The target was a methyltransferase small domain-containing protein from Bacteroidota.

Target sequence: MKPFEFKYFTLHQSPLVMKVSTDSILLGSWAKTGSAKTILDIGTGTGILALLLASKSNAKIDALDISKAAIQTAESNFKNNIWASNMRVFNSSLQHFSSQEKYDIIISNPPYFEEAILSPKQEKSMARNQAGLSFKELIRYTALLLQKSGSAYFCFPSKSEESITQYAEKSALFLKKKMYVRSFQNQAPYLVLAELGFVEYETQTEHLVIYTSEKKYTAEFIELTKESYGVRF

Starting binder: MARYNAWLQIFEDDDGKPIFLLQVYDNLTGEKKSFPLNEKGLTEEQAIELAERIQEAFERGETDVEEVFERALKEV

This is the structural model for those sequences.
């Protein structure tokens, strides 16, 4: 597997772990760490979100994944960096993650699957192992683990926004900010980046187009991601 | 960045047998698709090799997911 180069770190990848995606780069670049002291990365995979936040923060970071392969990959990636002493890994499901701490920031881009082509037996096993964490469960457990003044950062398909908003409200979480992401100017958004919290504000809405008509990165995309990608522009 | 990413997800059924899912993510559209591999008769080593070959093809710029999958399957 070819490593992925970021401005401040190199990310090693595995065929057993979700690879770096545009979605994770956007979410990690867009999230604000501010004065946060504690961060939880749910479904850490390679550790990309945790490392992106570590590069702009002094917070302690807990990274959680049910996959042993993910935890091995993330831990290796953390140990190769100067932030290693602030970063911990946990091989656990979110349901069984027992923390005495609440977090100032929770961040996640976990895989989920609404288009299962599995047998009933495979679907049961997938649910038992939490191989596909639902947004409903992610939001419910996030509300239990988030500080009252904290923010949760998620990304999700644009088509899922209505249902995710309803799940969040059931847990007293409200969208503070959102960014609609589209690949090209004349397409509908495919992705939402969201900041959730316990205080209901008028939601601030932003928009991003990734590519020009010439299939080059827009100036807006470059500006958002330059502290992450840096050397790729 | 390649248009598609591929990786292998492994978990167990109720009988302790491995389930192999090839996961494909479309970086342009955000679509995620799962392809169960167990009916293909692959070992874990072969399933890992399949995922690696598919990802290498995507990194070379190939975008015909079905053709890439079928070609890689013949090679493992």
């Amino acid at each position: 597997m070819k490593p992925f180069e970021f401005k401040y770190f190199t990310l090693h990848q595995s065929p057993l772990v979700m690879k770096v995606s545009t979605d994770s780069i956007l979410l990690g670049s867009w999230a604000k760490t501010g004065s946060a002291k504690t961060i939880l990365d749910i479904g850490t995979g390679t550790g990309i979100l945790a490392l992106l936040l570590a590069s702009k923060s002094n917070a302690k970071i807990d990274a959680l994944d049910i996959s042993k392969a993910a935890i091995q990959t993330a831990e290796s990636n953390f140990k190769n960096n100067i932030w290693a002493s602030n970063m911990r890994v946990f091989n656990s499901s979110l349901q069984h993650f027992s923390s005495q701490e609440k977090y100032d920031i929770i961040i996640s881009n976990p895989p989920y699957f609404e288009e299962a082509i599995l047998s009933p037996k495979q679907e049961k096993s997938m649910a038992r192992n939490q191989a596909g964490l639902s947004f409903k469960e992610l939001i419910r457990y996030t509300a239990l683990l988030l500080q009252k003044s904290g923010s949760a950062y998620f990304c999700f398909p644009s088509k899922s926004e209505e249902s995710i908003t309803q799940y969040a409200e059931k847990s007293a979480l409200f969208l503070k900010k959102k960014m609609y992401v589209r690949s090209f100017q004349n397409q509908a958004p495919y992705l939402v980046l969201a900041e959730l919290g316990f205080v209901e504000y008028e939601t601030q809405t932003e928009h991003l187009v990734i590519y020009t008509s010439e299939k080059k990165y827009t100036a807006e995309f470059i500006e958002l991601t330059k502290e992450s990608y840096g050397v790729r522009f | 960045m390649a248009r598609y990413n591929a990786w292998l997800q492994i978990f167990e059924d109720d009988d302790g047998k491995p389930i192999f899912l090839l996961q494909v993510y479309d970086n342009l559209t955000g679509e995620k698709k799962s392809f169960p591999l167990n009916e293909k008769g692959l070992t874990e080593e072969q399933a890992i090799e399949l995922a690696e070959r598919i990802q290498e093809a995507f990194e070379r710029g190939e975008t015909d997911v079905e053709e890439v999958f079928e070609r890689a399957l013949k090679e493992v």

Every structure and binding outcome here was computed, and nothing was measured.

## Step 1: Tyr25 and Asn27

We begin with two binder substitutions, tyrosine 25 to glutamate and asparagine 27 to lysine. Tyr25 lay against the target's Met18, Ser21 and Asp23, hydrogen bonding to Asp23, while Asn27 bonded to the backbone of target Thr22.

Predicted binding was far weaker, and the binder could not be placed reliably. Glutamate may have been repelled by Asp23, though either substitution could have been responsible.

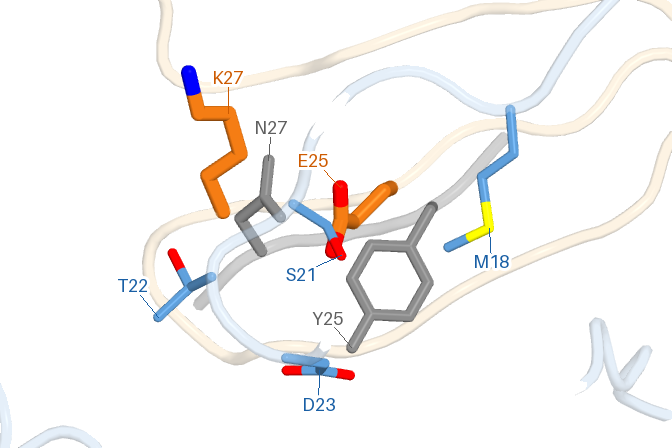
Tyrosine 25 to glutamate and asparagine 27 to lysine near target Met18, Thr22 and Asp23, with old side chains gray, new ones orange and target residues blue. In every panel, a dashed line is a polar contact in that particular model; a bond that most other predictions lack is treated as absent in the text.

## Step 2: Asn5, Gln9 and Glu12

Along the binder's first strand came asparagine 5 to glutamate, glutamine 9 to methionine and glutamate 12 to alanine. Asn5 and Gln9 hydrogen bonded to the target backbone at Val20 and Ala131 respectively, and Glu12's backbone bonded to target Ser125, Arg128 and Asn129.

The modelled interaction got weaker, with no dependable pose. Methionine could not have replaced glutamine's hydrogen bond, which is one possible cause.

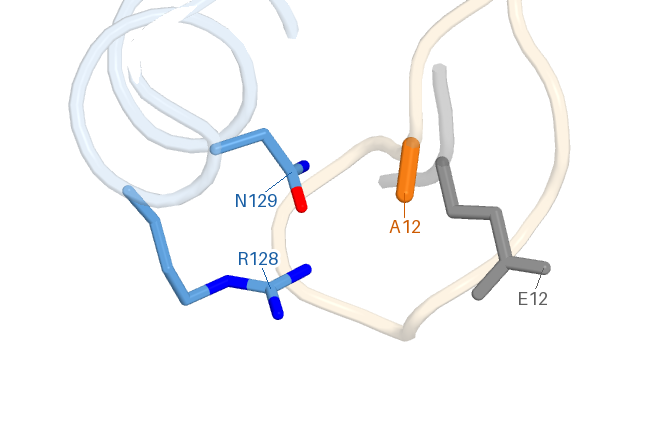
Glutamate 12 to alanine, overlaid on the earlier pose, beside target Arg128 and Asn129.

## Step 3: Ala6 and Lys32

Next were alanine 6 to glutamine and lysine 32 to arginine. Ala6 only grazed target Lys19, and Lys32 brushed target Pro111, Tyr112 and Phe113.

This pair was computed to be highly unfavorable, leaving the placement uncertain. Such light contacts do not explain the loss.

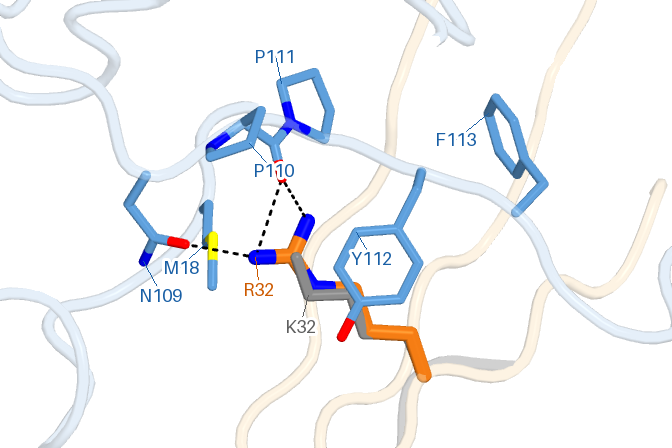
Lysine 32 to arginine near target Pro111, Tyr112 and Phe113.

## Step 4: Glu12 and Ile48

This step combined glutamate 12 to glutamine with isoleucine 48 to tryptophan. Glu12 made the backbone bonds we just saw, and Ile48, in the binder's first helix, rested on target Pro15 and Leu16.

The variant was predicted to bind much worse and had no trustworthy pose. Tryptophan may have been too bulky, or Glu12's charge may have mattered.

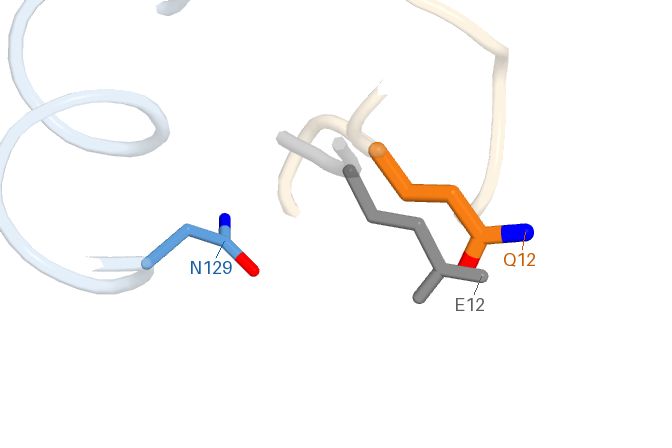
Glutamate 12 to glutamine beside target Asn129.

## Step 5: Leu21

Here we have a single substitution, leucine 21 to methionine, in the binder's second strand. The leucine leaned on target Met126.

Predicted binding was weaker, and no clear pose emerged. Both residues are hydrophobic, so the longer, more flexible chain perhaps fitted less well.

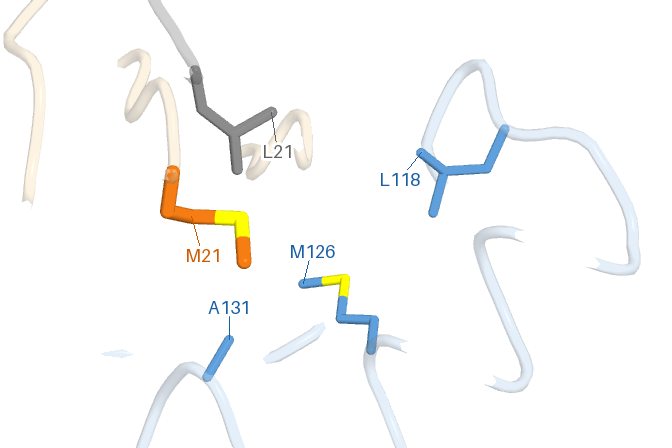
Leucine 21 to methionine near target Leu118, Met126 and Ala131.

## Step 6: Met1

At the binder's N-terminus came methionine 1 to phenylalanine. The methionine touched target Phe4, Ser21 and Thr22.

The design was predicted to bind more tightly and became the parent sequence. The ring kept those partners and added target Val20, Ile25 and Tyr229. That broader hydrophobic contact probably outweighed the loss of hydrogen bonds from binder Asp14 and Asn27.

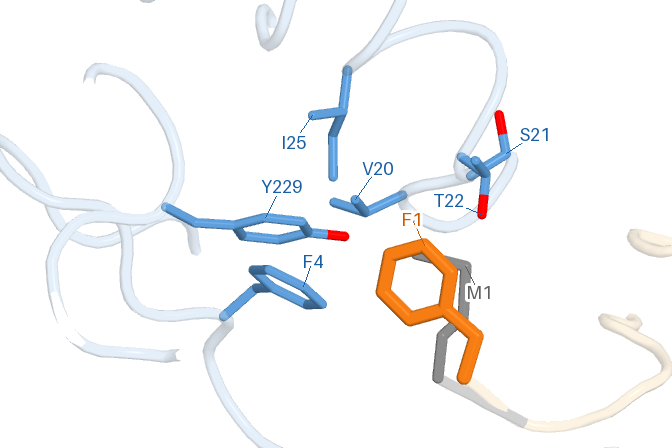
Methionine 1 to phenylalanine among target Phe4, Val20, Ile25 and Tyr229.

## Step 7: Asp13, Leu21 and Lys32

Now consider aspartate 13 to tryptophan, leucine 21 to valine and lysine 32 to tyrosine. On the target, Asp13's backbone bonded to Arg128, Leu21 touched Met126, and Lys32 lay along Tyr112 and Phe113.

Predicted binding was about the same, so the parent sequence stayed. Trp13 met target Lys121, Gln122 and Ser125, and Tyr32 reached target Met18 and Pro111, but Val21 lost Met126. Gains and losses may have cancelled.

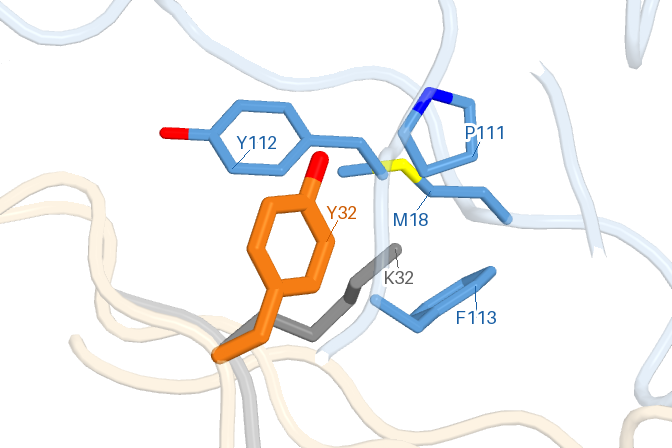
Lysine 32 to tyrosine near target Met18, Pro111, Tyr112 and Phe113.

## Step 8: Phe1, Leu28 and Glu52

The substitutions were phenylalanine 1 to methionine, leucine 28 to asparagine and glutamate 52 to leucine. Phe1 covered the patch around target Phe4, Leu28's backbone bonded to target Ser183, and Glu52 rested on target Pro15.

The modelled interaction got far weaker, without a reliable pose. The starting binder had accommodated methionine, which casts some suspicion on the other two.

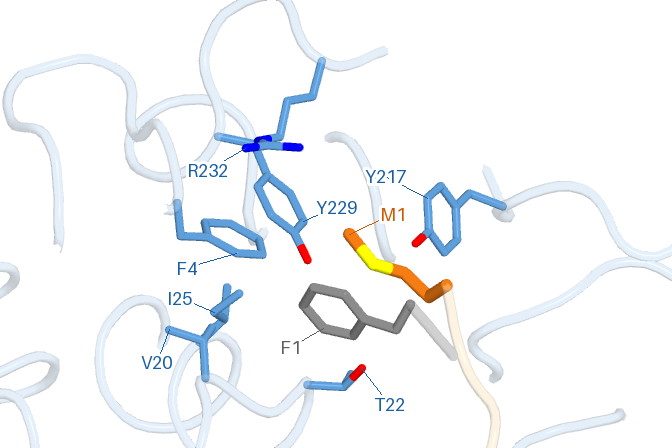
Phenylalanine 1 to methionine, overlaid on the earlier pose, near target Phe4, Ile25 and Tyr229.

## Step 9: Phe11, Gln23 and Lys32

Then came phenylalanine 11 to isoleucine, glutamine 23 to lysine and lysine 32 to glutamate. Phe11 sat against target Ser125, Met126, Asn129 and Ala131, Gln23 had no lasting partner, and Lys32 touched target Tyr112 and Phe113.

The combination was predicted to bind worse. Ile11 lost Ala131, Lys23 merely skimmed Phe113, and Glu32 shifted to target Pro111, making backbone bonds with Tyr112 and Glu114. These mixed changes point to no single cause.

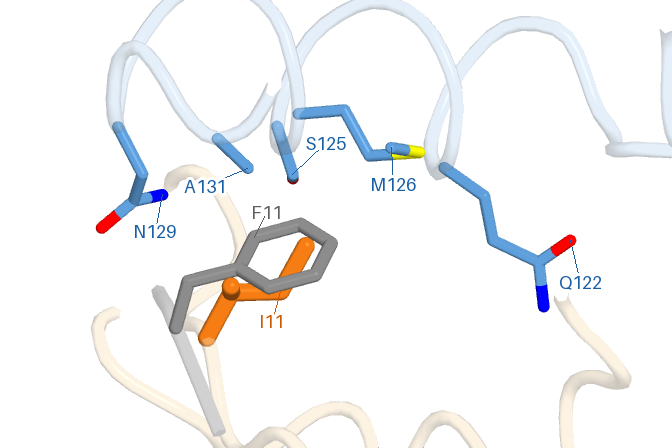
Phenylalanine 11 to isoleucine near target Ser125, Met126, Asn129 and Ala131.

## Step 10: Leu8, Phe11 and Thr29

Take leucine 8 to alanine, phenylalanine 11 to tyrosine and threonine 29 to leucine. Leu8 touched target Leu16 and shared a backbone bond with Pro15, Phe11 occupied the Met126 patch, and Thr29 grazed target Tyr190.

The modelled interaction was essentially unchanged, and none was kept. Ala8 and Leu29 made only faint contacts. Tyr11 met target Ile66 and bonded to the Ala131 backbone, perhaps offsetting the lost packing.

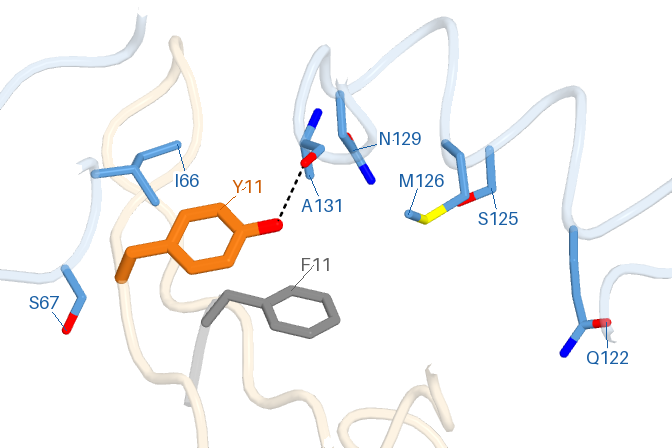
Phenylalanine 11 to tyrosine near target Ile66, Met126 and Ala131.

## Step 11: Asn27 and Gln55

This step paired asparagine 27 to glutamine with glutamine 55 to tryptophan. Asn27 by now only brushed target Ser21, Thr22 and Tyr190, while Gln55, on the helix, touched target Lys19.

Predicted binding was stronger, and both passed into the parent sequence. Gln27's contacts stayed light, whereas Trp55 spanned the target's Lys19 and Met1. A broad ring suits those long side chains and plausibly helped, though it was never tested alone.

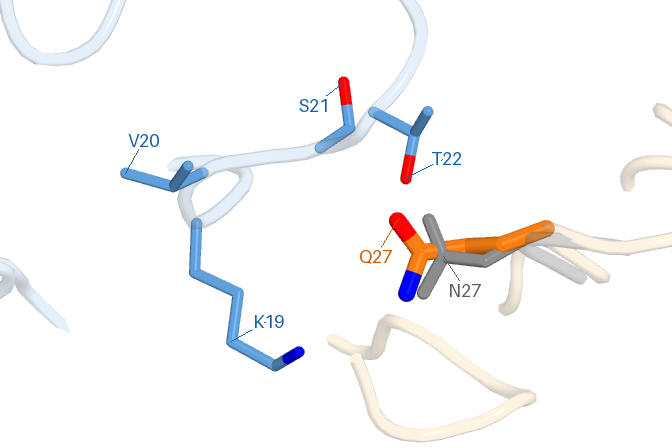
Asparagine 27 to glutamine near target Val20, Ser21 and Thr22.

## Step 12: Ile10, Glu52 and Glu59

Next came isoleucine 10 to valine, glutamate 52 to lysine and glutamate 59 to threonine. Ile10 touched target Leu16, Glu52 touched target Pro15, and Glu59 formed a salt bridge with target Lys19.

The set was computed to be unfavorable. Lys52 still reached Pro15, but Val10 nearly lost Leu16 and the salt bridge vanished. Thinner packing and a poorer charge match were likely contributors.

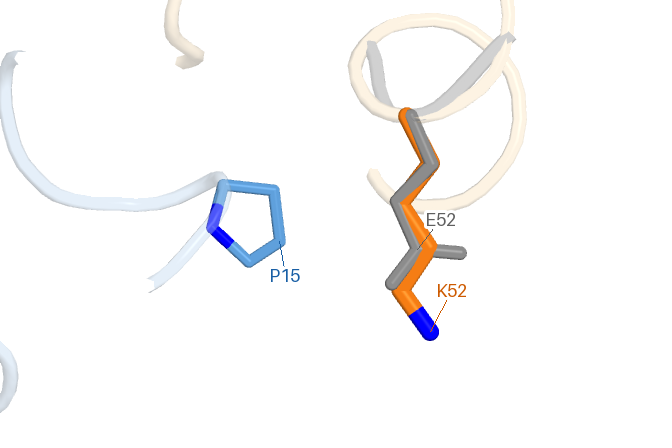
Glutamate 52 to lysine beside target Pro15.

## Step 13: Phe1 and Lys32

Here were phenylalanine 1 to methionine and lysine 32 to arginine. Phe1 contacted the target patch that includes Phe4, Ile25 and Tyr229, and Lys32 lay on target Tyr112 and Phe113.

This design was predicted to bind better and became the parent sequence. Met1 retained only Phe4 and Ser21, and Arg32 only Tyr112, so the contacts do not explain the gain. Each substitution had appeared in a losing variant, a reminder that context matters.

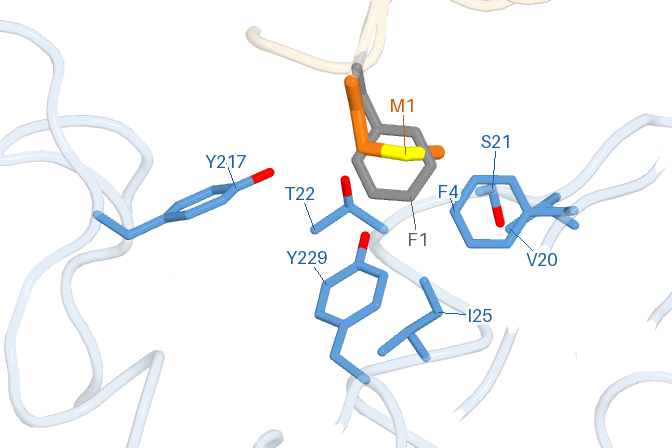
Phenylalanine 1 to methionine near target Phe4, Ser21 and Tyr229.

## Step 14: Lys17

Lysine 17 to glutamate reversed a charge in the binder's second strand, where the lysine had no persistent target partner.

Predicted binding held level, and the parent sequence remained. Glutamate found no partner either, presumably why the charge mattered little.

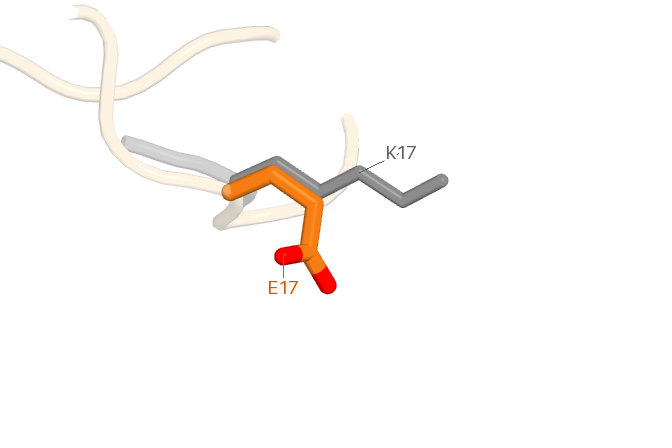
Lysine 17 to glutamate, with no target residue close enough to draw.

## Step 15: Phe11, Leu28 and Thr63

Now we come to phenylalanine 11 to leucine, leucine 28 to phenylalanine and threonine 63 to glutamate. Phe11 occupied the target's Met126 patch, and Thr63 had no regular contact. Leu28 bonded through its backbone to target Ser183 and by now touched Phe184 and Tyr211.

The modelled interaction got stronger, and all three were carried forward. Leu11 held Met126 and Asn129, Glu63 stayed out of contact, and Phe28 kept leucine's partners. A ring may have suited those two aromatic neighbors better, although the credit cannot be divided.

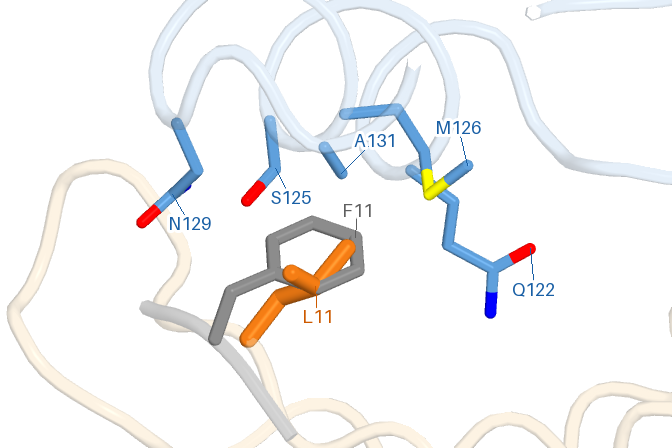
Phenylalanine 11 to leucine near target Met126 and Asn129.

## Step 16: Gln27, Phe28 and Trp55

This step brought glutamine 27 to leucine, phenylalanine 28 to leucine and tryptophan 55 to glycine. On the target, Gln27 touched Ser21 and bonded to the Thr22 backbone, Phe28 engaged Ser183, Phe184 and Tyr211, and Trp55 covered Met1 and Lys19.

The variant was predicted to bind much more weakly. Leu27 lacked the hydrogen bond, Leu28 merely grazed target Tyr190, and Gly55 hardly reached Lys19. These losses probably added up, and glycine may also have loosened the helix.

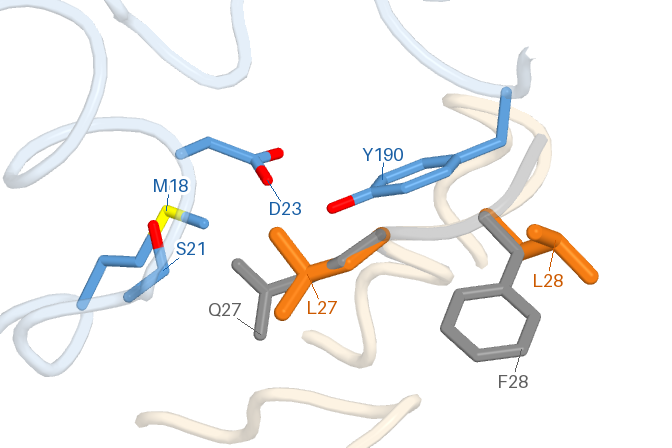
Glutamine 27 to leucine and phenylalanine 28 to leucine, with the old binder overlaid on the new pose, near target Ser21 and Tyr190.

## Step 17: Ala51 and Glu52

On the helix came alanine 51 to glutamate and glutamate 52 to leucine. Ala51 had no stable target contact, while Glu52 touched the target's Met1 and Pro15.

Predicted binding was far weaker. Glu51 gained Pro15 and a salt bridge to target Lys19, while Leu52 kept only Pro15. The contacts hardly explain so large a drop, though every variant lacking Glu52 had fared worse.

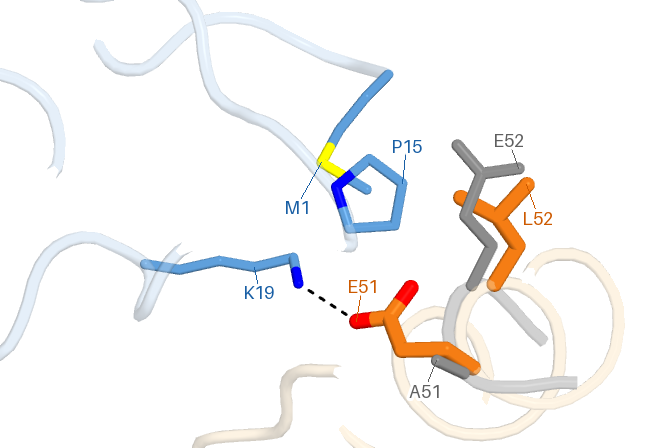
Alanine 51 to glutamate and glutamate 52 to leucine near target Met1, Pro15 and Lys19.

## Step 18: Phe28 and Ser34

Consider phenylalanine 28 to proline and serine 34 to threonine. Phe28 lay against target Phe184 and Tyr211 and bonded to Ser183, while Ser34 touched target Ala116.

The pair was computed to be strongly unfavorable. Thr34 kept Ala116, and Pro28 kept the backbone bond but lost both aromatic partners. That missing packing, or proline's rigidity in the loop, was the likelier cause.

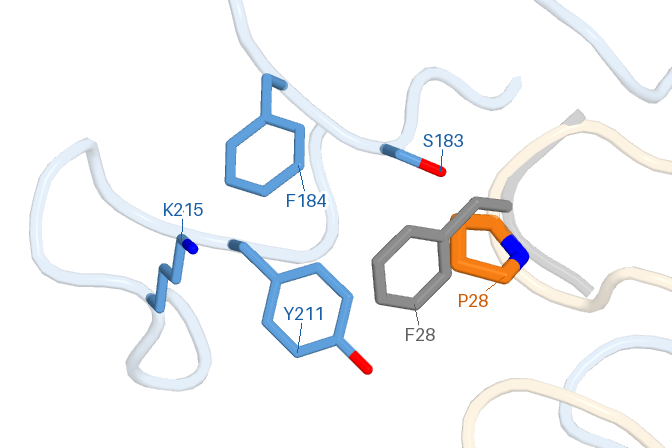
Phenylalanine 28 to proline near target Ser183, Phe184 and Tyr211.

## What the predictions favored

The best design came from step 15. It was predicted to bind far better than the starting binder, with a confidently modelled interface, and carried the new residues Leu11, Gln27, Phe28, Arg32, Trp55 and Glu63.

Final binder: MARYNAWLQILEDDDGKPIFLLQVYDQFTGERKSFPLNEKGLTEEQAIELAERIWEAFERGEEDVEEVFERALKEV

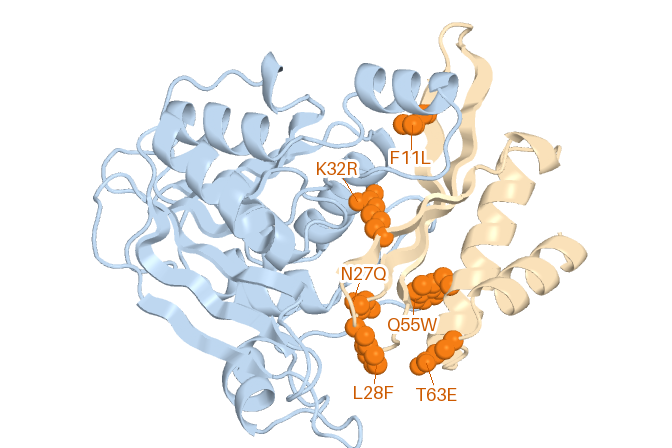
The final complex, with the target pale blue, the binder pale orange and side chains that differ from the start as orange spheres.

So what did this target want? The predictions favored hydrophobic binder residues on several patches: methionine or phenylalanine at position 1 near target Phe4, Ile10 and Ile48 on target Leu16, and Leu11 and Leu21 on target Met126. They also favored rings, with Phe28 against target Phe184 and Tyr211, and Trp55 across target Met1 and Lys19.

Among polar contacts, the favored design kept binder Asn5 and Gln27 bonded to the target backbone and Tyr25 bonded to target Asp23. Its aspartates at 13 to 15 paired with target Lys121, Lys124 and Arg128.

The predictions argued against methionine at binder position 21 and, less certainly because substitutions came in groups, against glutamate at 25, proline or asparagine at 28, tryptophan at 48, glycine at 55, and replacing Glu12 or Glu52.